The target is a metal-dependent transcriptional regulator from Thermotogota.

Target sequence: MTRGRKKVLTSALEDYIKVIFDLTQAAPVARVKDIAESVGVSLPSVTNAMKRLKDLGYVNYEKYGLIYLSEEGKKRAITLIRVHQLLDAFFVDLVGMPANVSSNLSCRIEHFLDQRTEERSARFITILKKIKTGEPEAYNDLERFLQEKPG

Starting binder sequence: MARLSRADRYFYFRGYQAYYREHGLPVEYVTLRPFAAELAAARDYGDYYEPYREYLNRLLRRAA

A model of the two together, with the target as the first chain:
């Protein structure tokens, strides 16, 4: 009996969803072998993850290890990629953090954002970028404040 | 030491491949494991960030 452990989409499973989404842009399906090479894990690990994603309704698992996202899987992949880009835009482009620090923070935070929060945050960051481009003096003041050392 | 998720590592790699391809550089020499080692040794990801961001933007545009 498999209960409780398959209720939620884990961060590891979300990594697979994002990678499968990219792999299936040029071809209608991804092979388990290609997913394993792309993610850097063993074939059995991918097979187990695909079974879990199928049970959760995010992938379809065809004969001979052929994988493609369900409609829900596609929607989730797009949301995850947009949330990650939103966080990077905030941390790197607006706050000025190093990209490696931002990427690490973004992947830890994205699991807690729902779609509504992502949409509001995306609109907020869009307007901040427009201010940066169209009102450079106001943005320069913000940048100076953010990079100033205390004391 | 901060470590990228497997998906982020993949997308940084895809952005780097796309950069090589677009600039007529020898993309056949860009493979995941040597790239991942180079990225992990970098002091920051600044030189890798813009190709990565552009790759993701294109991916989302195609999906729209």
């Amino acid at each position: 009996m498999t209960r409780g452990r398959k209720k939620v989409l884990t961060s590891a499973l979300e990594d697979y969803i994002k990678v499968i989404f990219d792999l299936t842009q040029a071809a209608p399906v991804a092979r388990v072998k290609d997913i394993a090479e792309s993610v850097g894990v063993s074939l059995p690990s991918v097979t187990n993850a695909m079974k879990r994603l199928k049970d959760l309704g995010y992938v379809n698992y065809e004969k001979y290890g052929l994988i493609y996202l369900s409609e829900e899987g596609k929607k989730r992949a797009i949301t995850l990629i947009r949330v990650h880009q939103l966080l990077d835009a905030f941390f790197v482009d607006l706050v000025g953090m190093p990209a490696n620090v931002s990427s690490n923070l973004s992947c830890r935070i994205e699991h807690f954002l729902d779609q509504r929060t992502e949409e509001r945050s995306a609109r907020f960051i869009t307007i901040l970028k427009k201010i940066k481009t169209g009102e450079p003096e106001a943005y320069n003041d913000l940048e100076r404040f953010l990079q100033e050392k205390p004391g | 030491m901060a470590r990228l998720s497997r998906a982020d590592r993949y997308f940084y790699f895809r952005g780097y491949q796309a950069y090589y391809r677009e600039h007529g550089l020898p993309v056949e020499y860009v493979t995941l494991r040597p790239f991942a080692a180079e990225l992990a040794a970098a002091r920051d990801y600044g030189d890798y960030y813009e190709p990565y961001r552009e790759y993701l933007n294109r991916l989302l545009r195609r999906a729209a």

All structures and binding effects below are computed predictions, and none has been measured.

## Trial 1: Leu59His

Between the starting design, our first reference, and the Leu59His variant, the reference is predicted to bind far better. Leu59, in the binder's third helix, rests against target Phe21, Asp22 and Gln25. With histidine there, the model finds no reliable binding pose. A polar, rigid ring is probably a poor substitute for leucine beside Phe21.

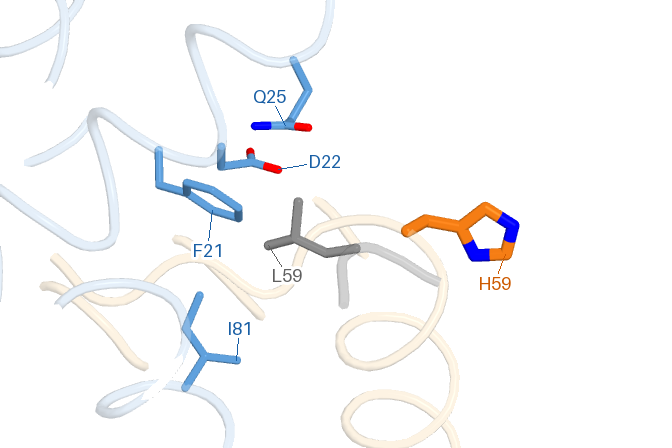
Leu59His overlaid on the reference pose near target Phe21, Asp22, Gln25 and Ile81, with the old side chain gray, the new one orange and target residues blue. Each close-up shows one of several predicted models, with close polar atoms joined by dashes; the text follows the consensus of the predictions, so the two can differ.

## Trial 2: Leu4Phe + Arg9Leu + Leu60Lys

Leu4Phe + Arg9Leu + Leu60Lys computes as strongly negative for binding. In the reference, loop residue Leu4 touches target Ser103, Arg9 in helix 1 hydrogen-bonds to the backbone of target Val39, and Leu60 in helix 3 lies against target Ile78, Ile81 and Arg82. The variant has no dependable pose. Placing lysine beside those isoleucines and a like-charged arginine looks costly, but the swaps are not tested separately.

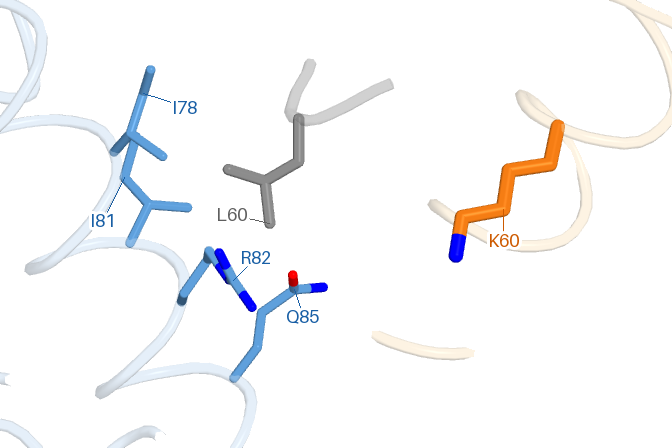
Leu60Lys overlaid on the reference pose, with target Ile78, Ile81, Arg82 and Gln85.

## Trial 3: Leu4Met

Leu4Met is predicted to leave binding about unchanged. Methionine gives up leucine's contact with target Ser103, and the hydrogen bond to that serine passes from binder Tyr12 to binder Asp8. The packing at position 4 therefore seems dispensable. The reference keeps leucine.

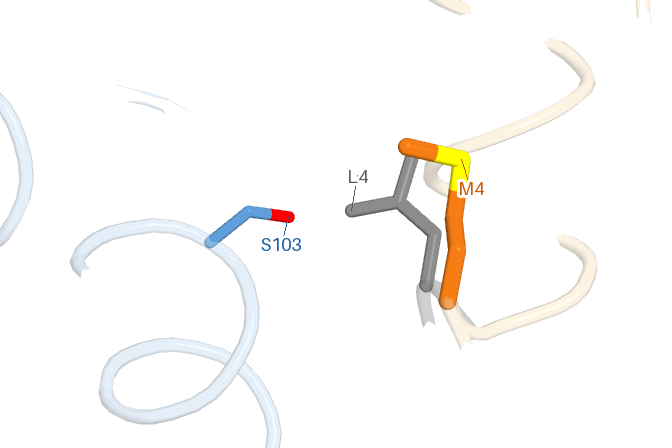
Leu4Met beside target Ser103.

## Trial 4: Ala7Asp + Asp44Glu + Arg53Tyr

With Ala7Asp + Asp44Glu + Arg53Tyr, binding is likely to be much poorer. Ala7 in helix 1 sits against target Asp15, loop residue Asp44 grazes target Pro98 and Asn100, and Arg53 in helix 3 makes a backbone hydrogen bond to target Gln85. The variant cannot be placed with confidence. Repulsion between the new Asp7 and target Asp15 is plausible, though either other swap could contribute.

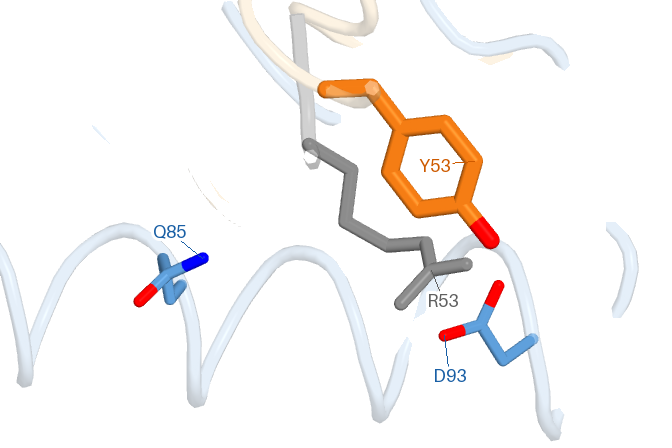
Arg53Tyr overlaid on the reference pose, with target Gln85 and Asp93.

## Trial 5: Tyr52Lys

Of the reference and Tyr52Lys, the better predicted binder is the variant. Tyr52 in helix 3 hydrogen-bonds to target His84 and Asp88. Lysine keeps the bond to His84 and forms a salt bridge with Asp88, while binder Tyr12 gains packing against target Ser103. Giving the acidic residue a positive partner probably explains the gain. This variant becomes the reference.

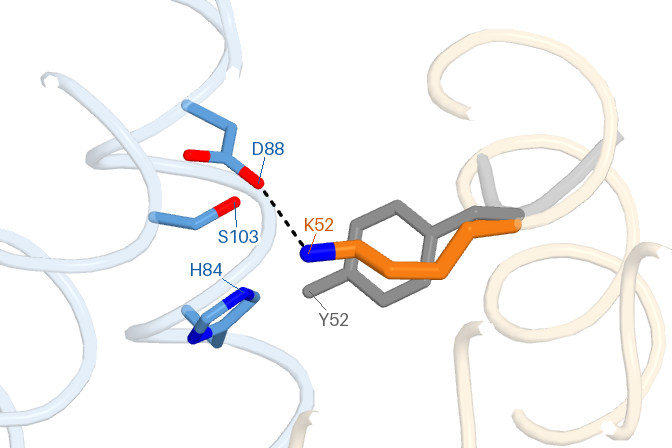
Tyr52Lys with target His84, Asp88 and Ser103.

## Trial 6: Leu32Lys + Tyr45Trp + Tyr49Arg

For Leu32Lys + Tyr45Trp + Tyr49Arg, the computed effect on binding is roughly flat. In helix 2, Lys32 trades packing on target Ser38 for hydrogen bonds to the backbone of Glu37 and Ser38. Loop residue Trp45 keeps tyrosine's contact with target Asn100 but loses Ala99. In helix 3, Arg49 preserves the packing against target Asp88, Val92 and Ala99 and adds salt bridges to Asp88 and Asp93.

Elsewhere, binder Lys52 settles against target His84 but loses its salt bridge, and binder Ser5 and Arg9 let go of target Cys107 and Val39, respectively. Gains and losses may cancel, and none of these swaps is kept.

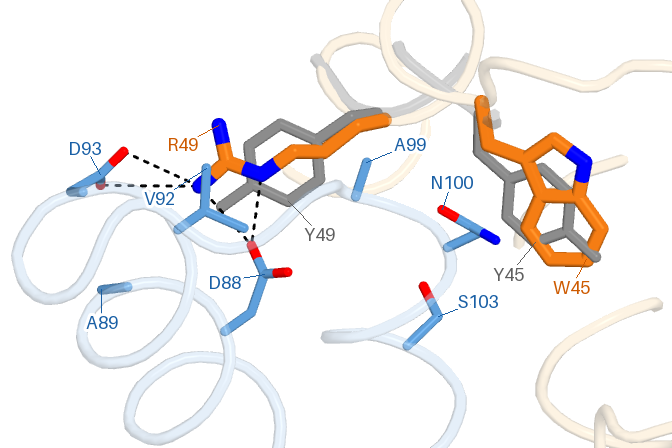
Tyr49Arg and Tyr45Trp with target Asp88, Val92, Asp93, Ala99 and Asn100.

## Trial 7: Asn57Asp

Asn57Asp is predicted to weaken binding sharply. Asn57 in helix 3 hydrogen-bonds to target Gln85, whereas the variant yields no trustworthy pose. Aspartate is nearly the same shape, so the likely problem is its negative charge or the loss of the amide's hydrogen-bond donor.

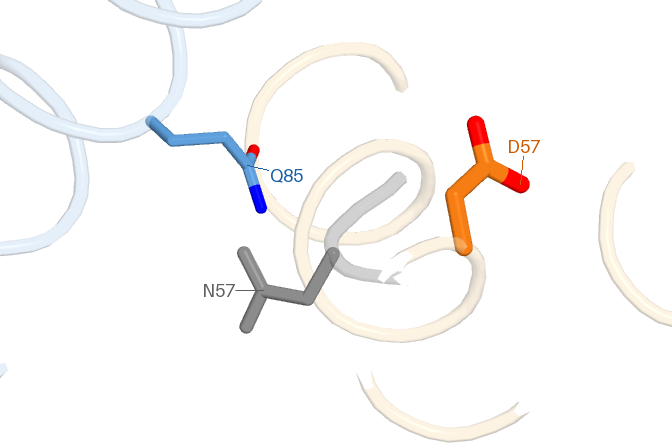
Asn57Asp overlaid on the reference pose beside target Gln85.

## Trial 8: Asp8Ser + Arg14Gly + Leu59Lys

Make Asp8Ser + Arg14Gly + Leu59Lys, and binding is expected to be far poorer. In helix 1, Asp8 lightly contacts target His84, Ser103 and Cys107, while Arg14 forms a salt bridge with target Asp22. No convincing pose remains after the swaps. Glycine removes that bridge and may loosen the helix, and lysine puts a charge beside target Phe21. This fits the dislike of polarity at position 59 suggested by trial 1, without isolating it.

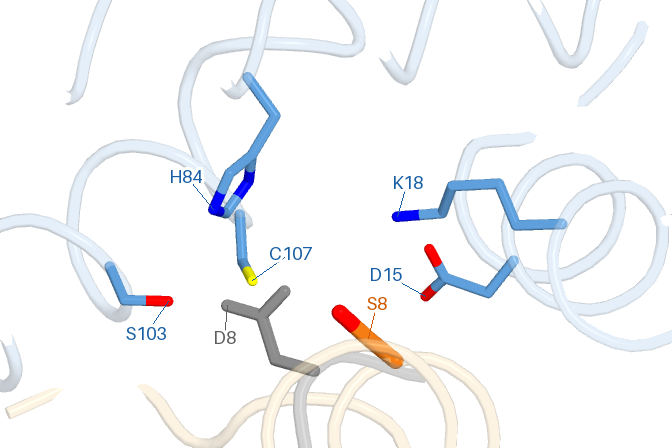
Asp8Ser with target Asp15, Lys18, His84, Ser103 and Cys107.

## Trial 9: Arg3Gly + Ala41Arg + Tyr49Arg

Comparing Arg3Gly + Ala41Arg + Tyr49Arg with the reference, the variant is predicted to bind better. Arg3, in the opening loop, only brushes target Asn104 and Cys107, whereas Gly3 makes a backbone hydrogen bond to target Arg108. Position 41 in helix 2 has no lasting target contact either way. Arg49 again bridges to target Asp88 and Asp93 while lying against Val92 and Ala99.

Binder Lys52 gains packing on target His84. Binder Arg9, Leu32 and Tyr45 lose their respective contacts with target Val39, Ser38 and Ala99. Arginine's long, charged side chain suits the mixed acidic and nonpolar patch, and removing Arg3 may ease repulsion near target Arg108, but the credit cannot be divided. All three swaps enter the reference.

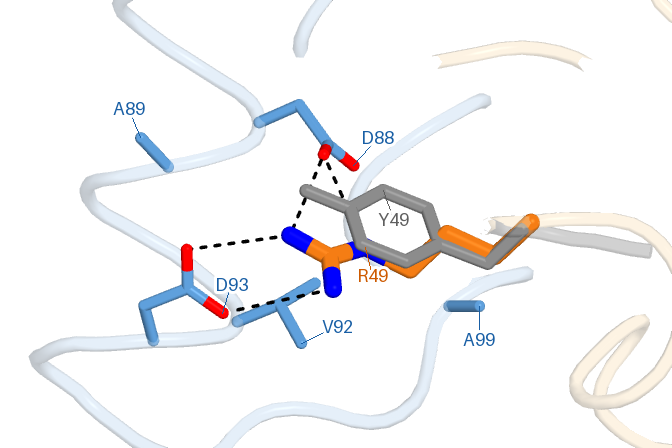
Tyr49Arg with target Asp88, Ala89, Val92, Asp93 and Ala99.

## Trial 10: Leu32Lys

Leu32Lys alone computes as strongly negative for binding. Leu32 now rests on target Val39, while lysine instead touches Ser38 and hydrogen-bonds to the Glu37 backbone. Binder Arg49 gains packing on target Asp88 and binder Lys52 bonds to target Ser103, but binder Ser5 and Tyr45 come away from target Cys107 and Asn100.

The new polar contacts apparently do not repay the lost packing. Lys32 may also have masked a benefit in trial 6, although the background there differs. Leucine stays.

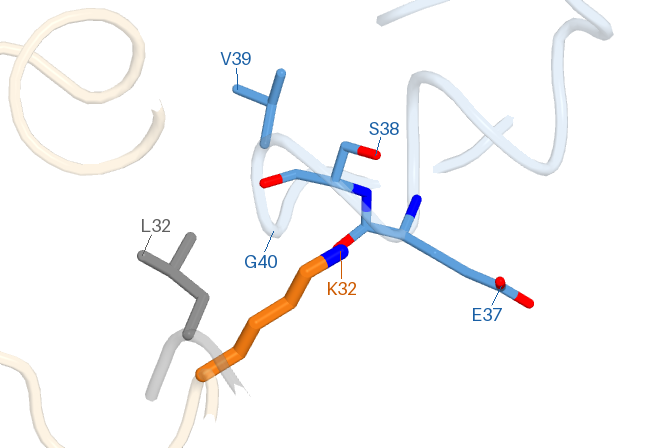
Leu32Lys with target Glu37, Ser38, Val39 and Gly40.

## Trial 11: Tyr19Ala + Glu22Asp + Gly46Ser

Tyr19Ala + Glu22Asp + Gly46Ser is predicted to weaken binding greatly, leaving no reliable pose. Binder Tyr19 and Glu22 in helix 1 make no consistent target contact, and Gly46 in helix 3 only skims target Ala99. The contacts do not explain so large a loss, though the binder's own fold might be disturbed.

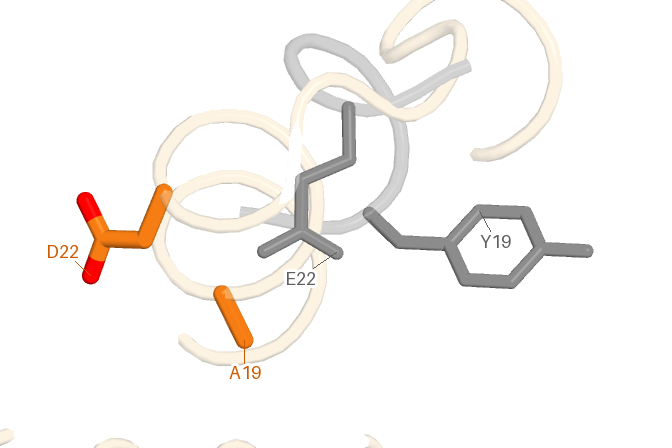
Tyr19Ala and Glu22Asp overlaid on the reference pose, with no target residue near enough to draw.

## Trial 12: Lys52Thr

With Lys52Thr, binding is likely to be much poorer. Lys52 both hydrogen-bonds to and leans on target His84, and the threonine variant has no credible pose. Tyrosine and lysine each reach that histidine, so short, branched threonine probably cannot span the gap. It is also less suited to a helix.

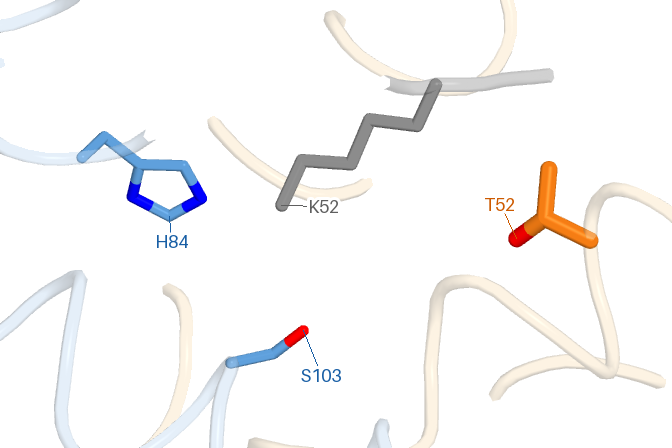
Lys52Thr overlaid on the reference pose, with target His84 and Ser103.

## Trial 13: His23Arg

Between the reference and His23Arg, neither is predicted to be the better binder. Position 23 in helix 1 makes no persistent target contact with either side chain, so the added charge has no obvious partner. The reference is unchanged.

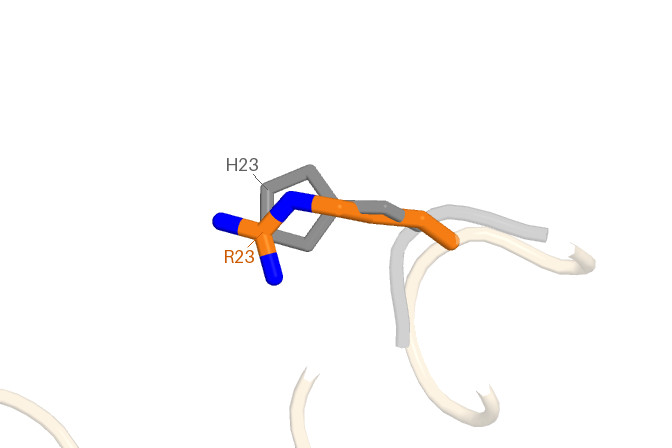
His23Arg, with no target residue near enough to draw.

## Trial 14: Arg14Lys

Against the reference, Arg14Lys computes as about flat for binding. Arginine's salt bridge with target Asp22 gives way to a glancing contact from lysine. That bridge seems nonessential, at least while a positive charge remains nearby. Arg14 is retained.

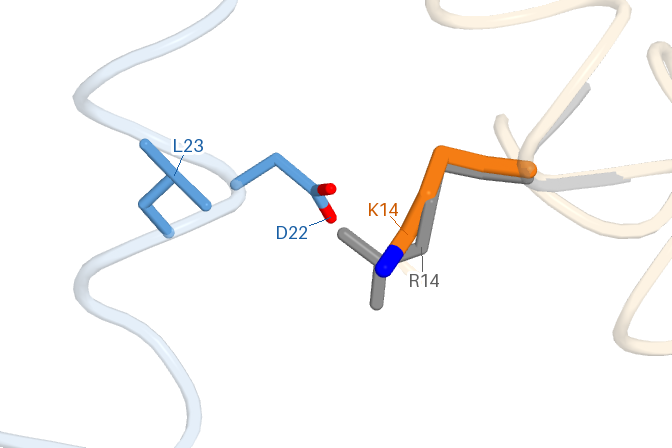
Arg14Lys with target Asp22 and Leu23.

## Trial 15: Phe11Gln + Asp44Ser + Tyr45Ser

Phe11Gln + Asp44Ser + Tyr45Ser is predicted to weaken binding severely. Phe11 in helix 1 lies against target Lys18 and Asp22. In the loop, Asp44 now shares a backbone-to-backbone hydrogen bond with target Asn100, and Tyr45 packs against the same residue. The variant has no dependable pose. Losing both aromatic surfaces could be responsible, but so could the change at position 44.

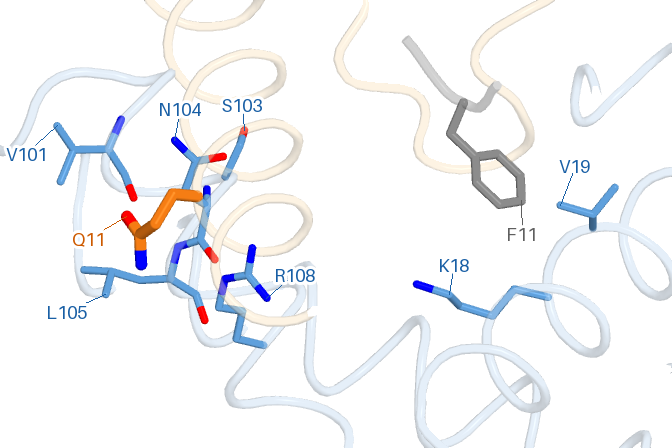
Phe11Gln overlaid on the reference pose, with target residues including Lys18, Val19, Ser103 and Asn104.

## Trial 16: Asp44Ile

If Asp44Ile is made, binding is expected to be far poorer. The backbone hydrogen bond to target Asn100 disappears, Ile44 finds no stable contact, and binder Ser5 loses target Cys107. Since the lost bond involves the main chain, aspartate probably helps by shaping the loop, perhaps capping the start of helix 3, which isoleucine cannot do.

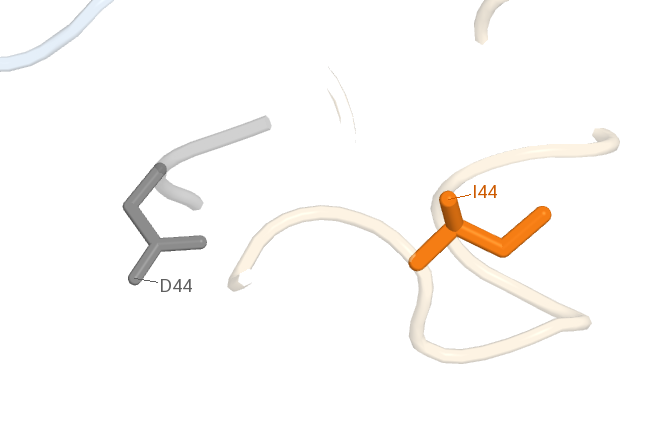
Asp44Ile with the reference binder overlaid on the new pose and no target residue near enough to draw.

## Trial 17: Phe11Met + Tyr12Ile + Arg43Met

Of the reference and Phe11Met + Tyr12Ile + Arg43Met, the reference is by far the better predicted binder. The swaps remove Phe11's ring from target Lys18 and Asp22, Tyr12's hydrogen bond and packing at target Ser103, and loop residue Arg43's faint contact with target Asn100. No reliable pose results. Hydrophobicity alone may not replace the aromatic shapes, although no swap is isolated.

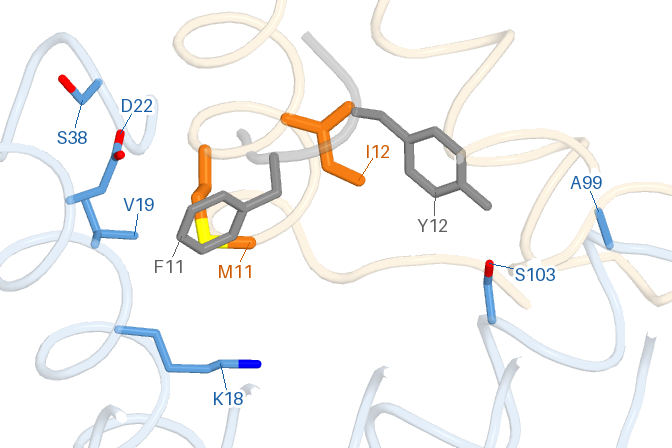
Phe11Met and Tyr12Ile overlaid on the reference pose, with target Lys18, Val19, Asp22, Ser38, Ala99 and Ser103.

## What the target wants

The best design comes from trial 9 and carries Arg3Gly + Ala41Arg + Tyr49Arg + Tyr52Lys. It is predicted to bind better than the start, with a confidently modelled interface.

Final binder sequence: MAGLSRADRYFYFRGYQAYYREHGLPVEYVTLRPFAAELARARDYGDYREPKREYLNRLLRRAA

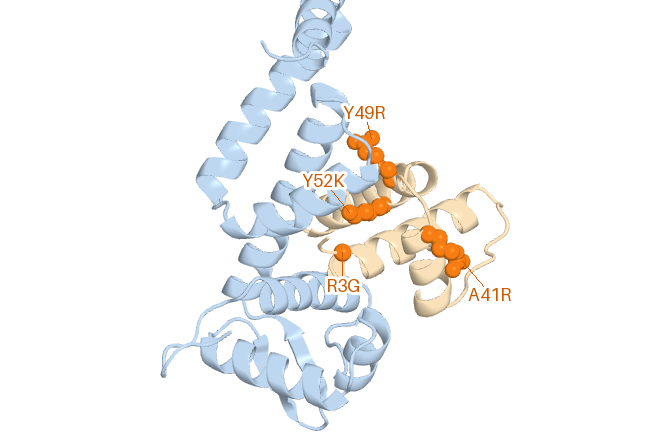
The final complex, with the target pale blue, the binder pale orange and side chains that differ from the start as orange spheres.

The predictions favor long, positive side chains on helix 3: Lys52 at target His84 and, with less direct evidence, Arg49 at target Asp88 and Asp93. Further along, they favor neutral Asn57 at target Gln85 and nonpolar Leu56, Leu59, Leu60 and Ala63 over target Phe21, Ile78 and Ile81.

In helix 1, the model retains a small Ala7 beside target Asp15, aromatic Tyr10 and Phe11 around target Asp22, and Tyr12 at target Ser103, though none is tested alone. It also prefers Leu32 against target Val39 and Asp44 in the loop meeting target Asn100. Binder positions 4, 14 and 23 tolerate the substitutions tried.

The clearest things to avoid, according to the predictions, are a polar residue at binder position 59, an acid at 57, a short branched side chain at 52 or 44, and lysine at 32.